# Fitting a nanobody to a DUF4174 protein, side chain by side chain

How do you bind a patch of protein that is both greasy and charged? On this DUF4174 domain-containing protein from Algoriphagus, the site mixes tryptophan, leucine and methionine with acidic residues, lysines and a glycine-rich loop. A binder has to cover nonpolar surface without stranding polar groups away from water. All the structures and binding effects described here are computed, and none has been measured.

The target sequence, which may be one domain of the protein: MNWLIAFVFMSLFQKDCVPEDLLWKHRILIYTGEGDFSAWLSEDLAKDLTTRKLLYFQFREYKLRNSNFKEPIQSVAFLRKLELDPTVKEKWVLIGLDGGIKNSGIGTPTPAAIFRIIDAMPMRQFEIRPGDK

The starting binder, a 121-residue nanobody: EVQLVESGGGLVQPGGSLRLSCAASGSISSINSAAWYRQAPGKGRELVAGIGSSSSTNYADSVKGRFTISRDNAKNTLYLQMNSLRPEDTAVYYCAFSIRPRGSSEYTPYWGQGTLVTVSS

Modelled complex:
């Protein structure tokens, strides 16, 4: 048997990530729109994102534009979380560790505003350690 | 009005097995997801395993292959099958459910009181 054929079959059956695969591991920000998302792309945010377990997914015209998640995703499954009204062109949702939508809004979310929302969550307060003082 | 009741903890020898259960009851409209956490003496609380409504699961690296999370949606019950137990698995185990109570529009996490698992010879 040709192992190359077996390898191709295994690749065809690999499942791209859906939001449910991230439950209890990550908080998820999903954004669609034409706004300036450049603040999120700064390398200076890496530690702040990691400590909050936050992954972001910027979409434009239904296509993933930027993310700090490095594996393939099923874009339709992420976009579905936005629950877009046909008249809404710009929206974000913030999904907590438990998979619940914790907040949403119109416009371009800023890292500072999202971090404040996360830091007020009961699960986040539970995660904060004395070593962070 | 929502209550979580954990059971199944106890003392077991290394290499042994235990099955933890956690039942959610009360004024529940729906359940989104669930998880097991544990807290070892002198340590912080850590995720052990999580499960979604679509049977998607994830595990901490330290338990992968030994522990299995599952749920019974008809009984609102979460399980953790723990096999090949090691002394470092000794901890208080907590269940968590993401629950939307009746009369609420939002899911929030609810915690059990914990059940002790001791792995010792």
């Amino acid at each position: 048997m040709n192992w190359l054929i077996a390898f191709v079959f295994m690749s065809l059956f690999q499942k791209d990530c859906v939001p449910e695969d991230l439950l209890w591991k990550h908080r998820i920000l999903i954004y669609t729109g034409e706004g300036d998302f450049s603040a999120w792309l700064s390398e200076d945010l890496a530690k702040d994102l990691t400590t909050r377990k936050l992954l972001y997914f910027q979409f434009r015209e239904y296509k993933l534009r930027n993310s700090n998640f490095k594996e393939p995703i099923q874009s339709v499954a992420f976009l579905r979380k936005l629950e877009l009204d046909p008249t809404v062109k710009e929206k974000w949702v913030l999904i907590g560790l438990d998979g619940g939508i914790k907040n949403s809004g119109i416009g371009t979310p800023t890292p500072a505003a999202i971090f404040r929302i996360i830091d007020a969550m009961p699960m986040r307060q539970f995660e904060i350690r004395p070593g962070d003082k | 009005e929502v209550q979580l009741v954990e059971s199944g903890g106890g003392l077991v020898q290394p290499g042994g097995s235990l099955r933890l259960s956690c039942a959610a009851s009360g004024s529940i409209s729906s359940i989104n997801s669930a998880a097991w956490y544990r807290q070892a003496p002198g340590k912080g609380r850590e995720l052990v395993a999580g499960i979604g409504s679509s049977s998607s699961t994830n595990y901490a690296d330290s338990v992968k292959g030994r522990f299995t999370i599952s749920r019974d949606n008809a009984k609102n019950t979460l399980y953790l099958q723990m096999n090949s137990l090691r002394p470092e698995d000794t901890a208080v185990y907590y269940c968590a459910f993401s629950i939307r109570p009746r009369g609420s529009s939002e899911y929030t996490p609810y915690w059990g009181q914990g059940t002790l698992v001791t792995v010792s010879s």

Residues are numbered sequentially along each chain, not by an antibody scheme. At the start, the nanobody surrounds target W24 with residues from its framework and its binding loops, the CDRs. CDR1 and CDR3 also hydrogen-bond to target D98, while P109 and W111 of the binder lie against target M123. Each candidate mutates the best design so far and is compared with it.

## 1. What does A34S do in CDR1?

Prediction: A34S ranks lower, so alanine stays.

Binder A34 hydrogen-bonds to target W24 through its backbone, which serine could in principle do too. The added hydroxyl may disturb the loop, but the candidate has no reliable pose to confirm that.

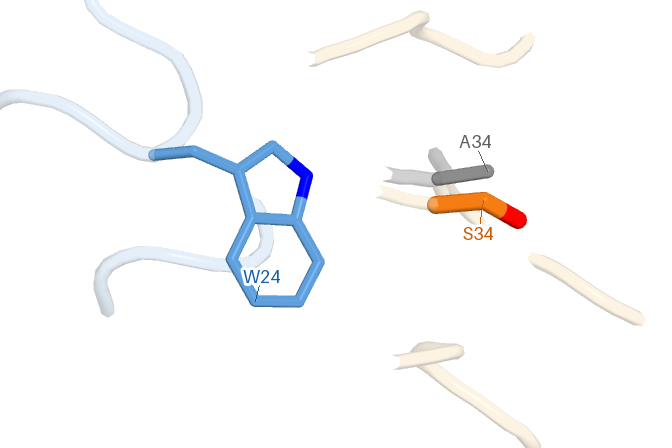
A34S beside target W24, with the old side chain in gray, the new one in orange and target residues in blue. Dashes in these pictures mark polar contacts in a single prediction; the text goes by what most predictions agree on, which may be fewer bonds.

## 2. How do S33N and G50Y fare together?

Prediction: Computed binding goes down sharply, and neither mutation is kept.

In CDR1, S33 rests against target L23 and hydrogen-bonds to target W24 and the backbone of D98. G50, in CDR2, only grazes W24. Both replacements are larger, so crowding around the tryptophan is plausible. With the candidate's placement uncertain, neither can be singled out.

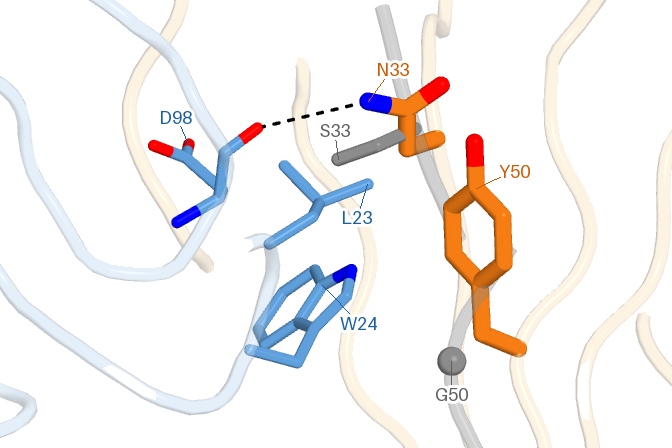
S33N and G50Y with target L23, W24 and D98.

## 3. What about A35L with T108K?

Prediction: The pair is expected to hurt, and the starting design remains the best so far.

The methyl group of A35, in CDR1, sits against target W24, while T108, in CDR3, brushes target D98 and K102. Leucine may be too big for that spot, and lysine could meet repulsion as well as attraction. Both ideas are guesses, because the complex cannot be modelled with confidence.

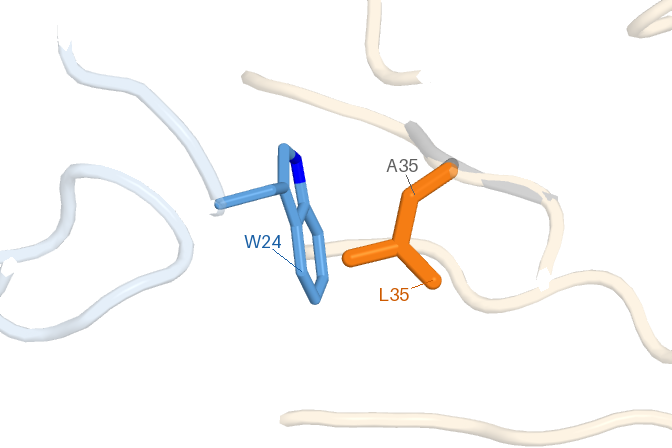
A35L near target W24, with the variant laid onto the earlier design's pose.

## 4. What happens with P109I in CDR3?

Prediction: This candidate ranks much higher and becomes the best design so far.

Proline contacts only target M123, whereas isoleucine reaches W24 and D98 as well. Its branched hydrocarbon probably fills the space among them better, and removing the proline ring may let the backbone settle differently.

The effects spread. Binder Y37 now meets target M123, and the backbone of binder Y59 hydrogen-bonds to target K25. Binder K64 also ends up near K25, a potentially unfavorable meeting of positive charges.

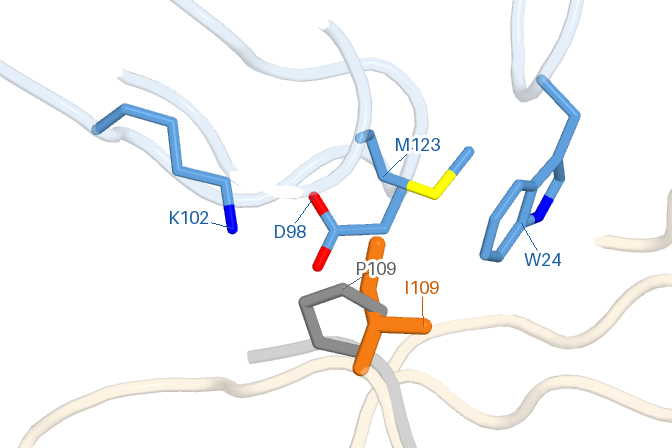
P109I among target W24, D98, K102 and M123.

## 5. How does the site respond to N32R and S56Y?

Prediction: Computed binding goes up, and both mutations carry forward.

In CDR1, N32 makes a hydrogen bond to the backbone of target D98. Arginine instead forms a salt bridge with D98 and lies along the target's D98, G99 and G100, where the glycines leave room for a long side chain. It also approaches the positive charge of target K102.

In CDR2, S56 touches target E20 and hydrogen-bonds to D21. Tyrosine gives up that bond and lays its ring against target V18 and E20. Either exchange could explain the gain.

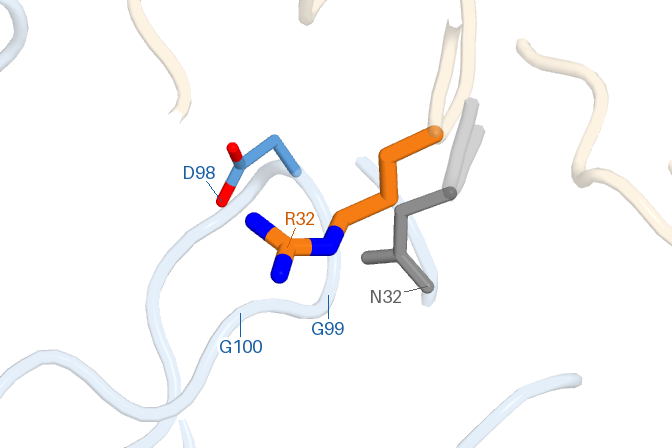
N32R with target D98, G99 and G100.

## 6. Where do G52R and Y107F lead?

Prediction: Together they rank lower and are dropped.

G52, in CDR2, skims target L23. Arginine makes only glancing contact with target E20, L23 and G99, and forms no salt bridge. In CDR3, position 107 just brushes target D98 as either tyrosine or phenylalanine. Meanwhile, binder S33 loses its packing against target W24, suggesting that the candidate disturbs an existing fit and adds little in return.

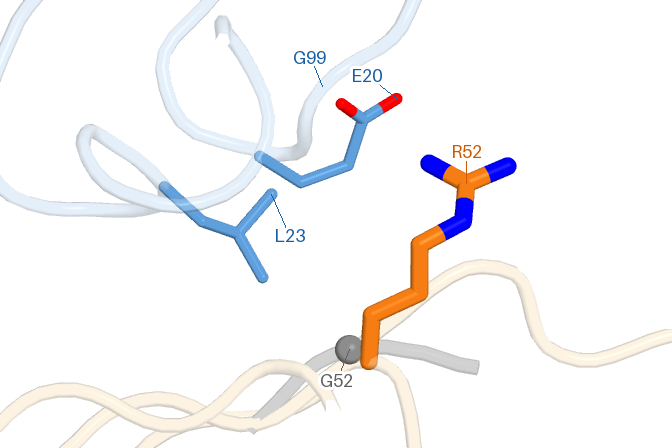
G52R with target E20, L23 and G99.

## 7. What is the effect of R32N with Y59L?

Prediction: These mutations are expected to hurt a great deal, so R32 and Y59 stay.

Asparagine at 32 recovers its hydrogen bond to the backbone of target D98, but gives up the salt bridge and the packing along the glycine loop. In CDR2, Y59L loses the backbone hydrogen bond to target K25 and leaves only slight contact. Since leucine has the same backbone groups, that loss suggests a local shift. Either mutation could account for the drop.

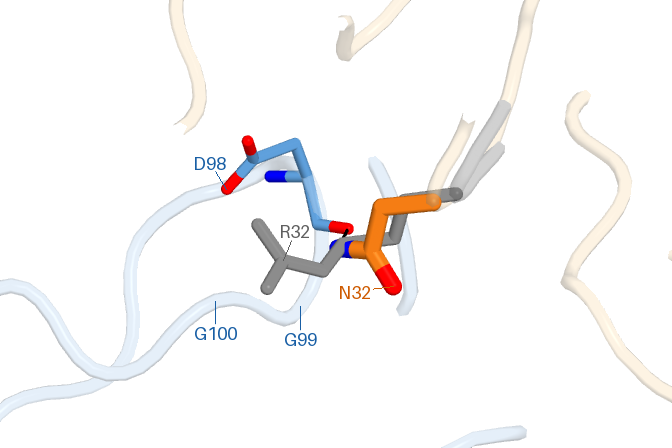
R32N with target D98, G99 and G100.

## 8. What does S54E do in CDR2?

Prediction: Computed binding is essentially unchanged, and the best design so far keeps serine.

Neither serine nor glutamate makes lasting contact with the target. The new charge presumably stays in water, where it has little effect on the interface.

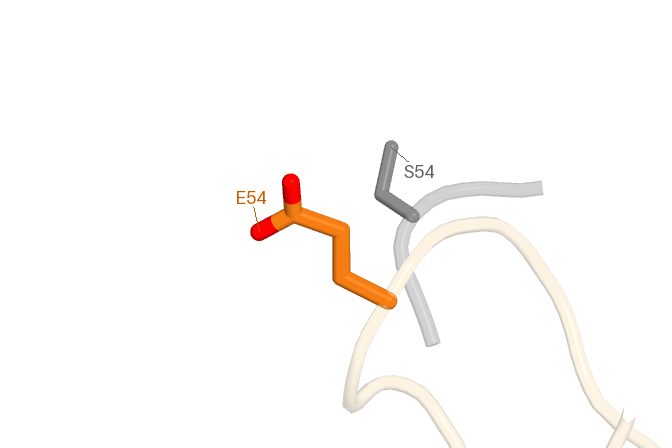
S54E, with no target residue close enough to be drawn.

## 9. How do R32F and I109P combine?

Prediction: The candidate ranks far lower and is set aside.

Phenylalanine at 32 touches only target G99 and cannot form a salt bridge with D98. Proline at 109 keeps target M123 but loses W24 and D98. New packing appears in the framework, with binder Y37 and Y94 on target F126 and binder W111 on target P122, yet it apparently cannot compensate. Given candidate 4, the proline probably explains at least part of the loss.

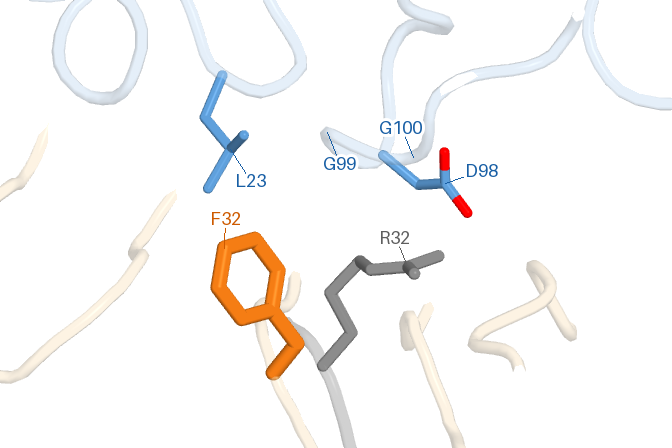
R32F with target L23, D98, G99 and G100.

## 10. What comes of S53T?

Prediction: S53T ranks about level with the best design so far and is not adopted.

Threonine adds a methyl group at a CDR2 position that has no steady target contact before or after. There seems to be nothing for the extra carbon to cover.

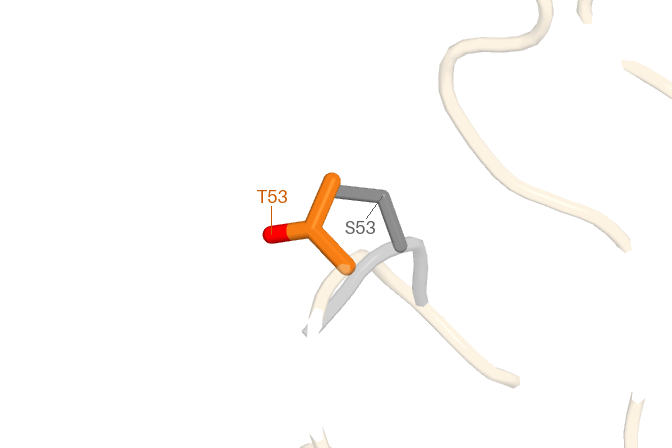
S53T, with no target residue near enough to be shown.

## 11. How does G52I sit with the target?

Prediction: Computed binding goes down, so glycine remains.

Isoleucine turns a faint contact with target L23 into real packing. That looks like a good hydrophobic match, so the contacts do not explain the result. CDR2 may need glycine's small size or backbone freedom here, which would also fit the G52R candidate.

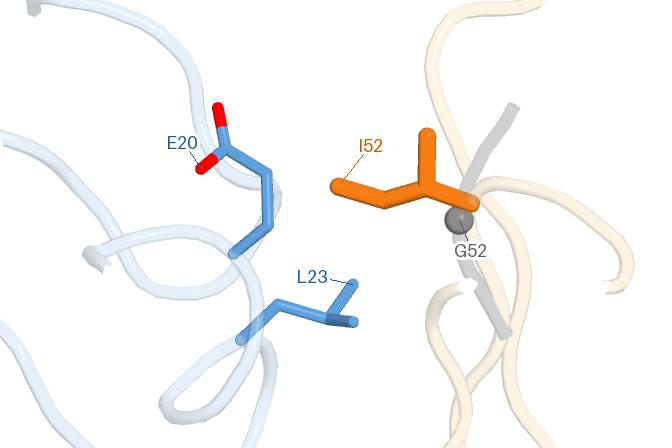
G52I beside target E20 and L23.

## 12. What do S54E and A96V do as a pair?

Prediction: The pair is expected to help, and both mutations join the best design so far.

E54 again has no steady target contact. Because S54E alone made no real difference in candidate 8, A96V is the likely source of the gain. At the base of CDR3, both alanine and valine lie against target W24, but valine's two extra carbons may cover the ring more snugly. Binder I109 stops packing on W24, while keeping target D98 and M123.

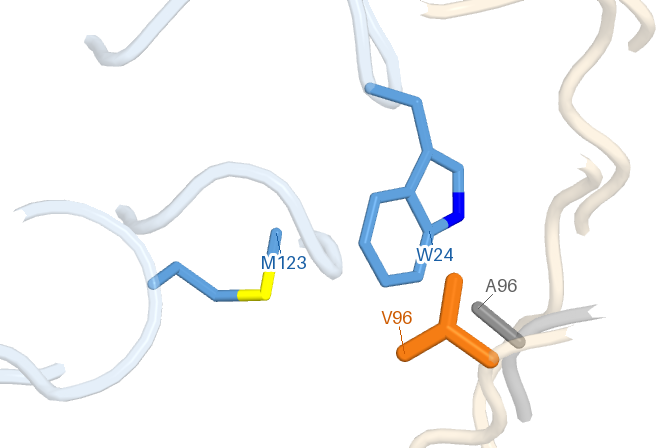
A96V with target W24 and M123.

## 13. What happens with G52V and S98R?

Prediction: Computed binding falls steeply, and both mutations are discarded.

G52 lightly touches target L23, while binder S98, in CDR3, packs against and hydrogen-bonds to target D98. Arginine complements that aspartate's charge, but may be too long for a place where serine already reaches. Valine at 52 could also contribute, as candidate 11 suggests. No dependable pose emerges to distinguish the two.

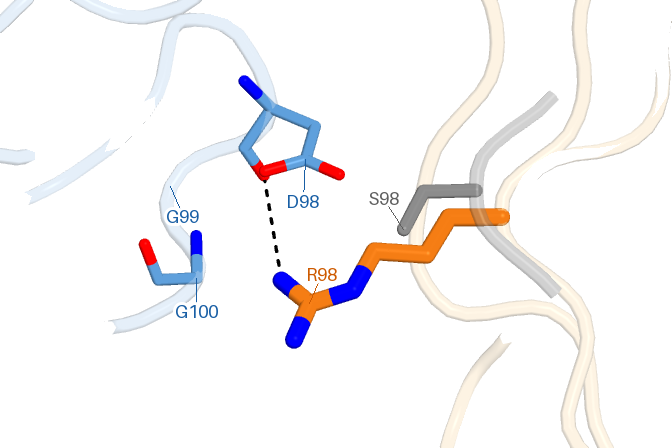
Binder S98R with target D98, G99 and G100.

## 14. How does Y56T fare alongside I109P?

Prediction: This combination ranks much lower, leaving Y56 and I109 in place.

Threonine at 56 holds on to target E20 but loses V18. Proline at 109 retains target M123 but loses D98. Elsewhere, binder R32 loses its salt bridge to D98 and is no longer close to target K102, and binder N58 loses a hydrogen bond to the backbone of target D21. The interface appears to loosen well beyond the mutated positions.

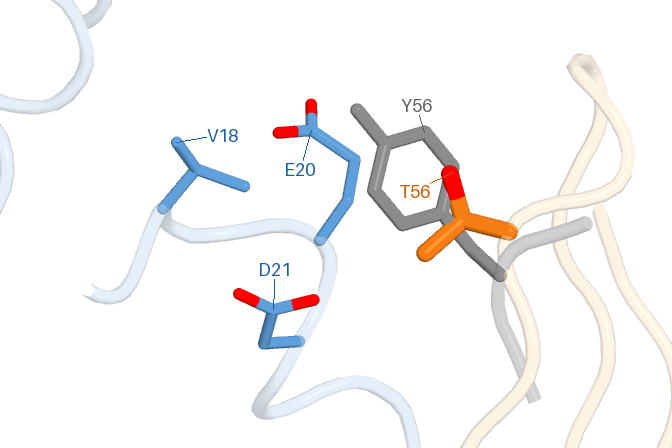
Y56T with target V18, E20 and D21.

## 15. What does Y56T do on its own?

Prediction: Y56T is expected to hurt, so tyrosine stays.

Threonine again touches target E20 without reaching V18, which suggests that the ring's reach is what makes tyrosine useful. The drop is smaller than in candidate 14, pointing to an added cost from I109P there.

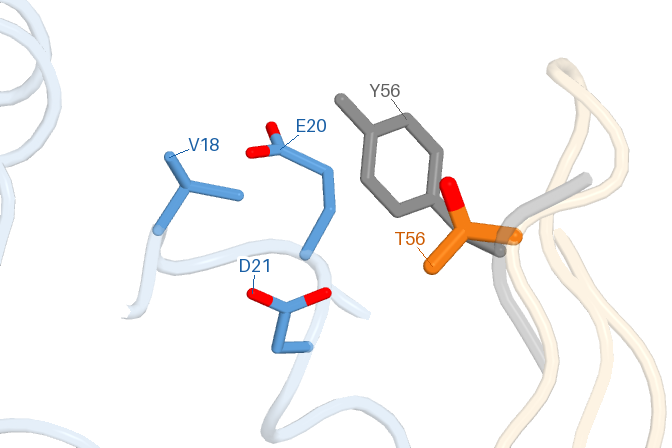
Y56T as a single mutation, beside target V18, E20 and D21.

## The resulting design

The best design overall is candidate 12, which carries N32R, S54E, S56Y, A96V and P109I. It ranks far higher than the start in computed binding, and its interface is predicted with confidence.

Its sequence: EVQLVESGGGLVQPGGSLRLSCAASGSISSIRSAAWYRQAPGKGRELVAGIGSESYTNYADSVKGRFTISRDNAKNTLYLQMNSLRPEDTAVYYCVFSIRPRGSSEYTIYWGQGTLVTVSS

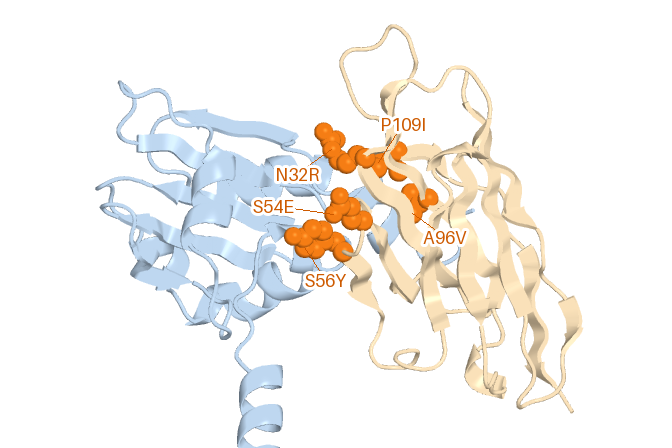
The final complex, with the target in pale blue, the binder in pale orange and side chains that differ from the start as orange spheres.

## What this target wants from a binder

The predictions favor a close nonpolar fit around target W24, supplied by binder A35, Y37, L47 and V96, with hydrogen bonds from S33 and the backbone of A34. Next door, they strongly favor isoleucine over proline at binder position 109, against target D98 and M123. Binder W111 and R45 extend the contact to target F126.

At target D98, the favored designs combine a small hydrogen-bonding serine at binder position 98 with a long, positive arginine at 32, although neither position is tested alone. An aromatic ring at binder position 56 is preferred to threonine and reaches target V18 and E20. Binder N58 and Y59 add hydrogen bonds along the target's D21 to K25 stretch, while binder positions 53 and 54 seem indifferent to the substitutions tried.

The predictions argue against proline at 109, serine at 34 and replacing the glycine at 52. They also counsel caution with larger side chains at 33, 35, 50 and 98, though that evidence comes from paired mutations with uncertain poses. Added size is favored where it appears to fill a gap while leaving the surrounding fit largely intact.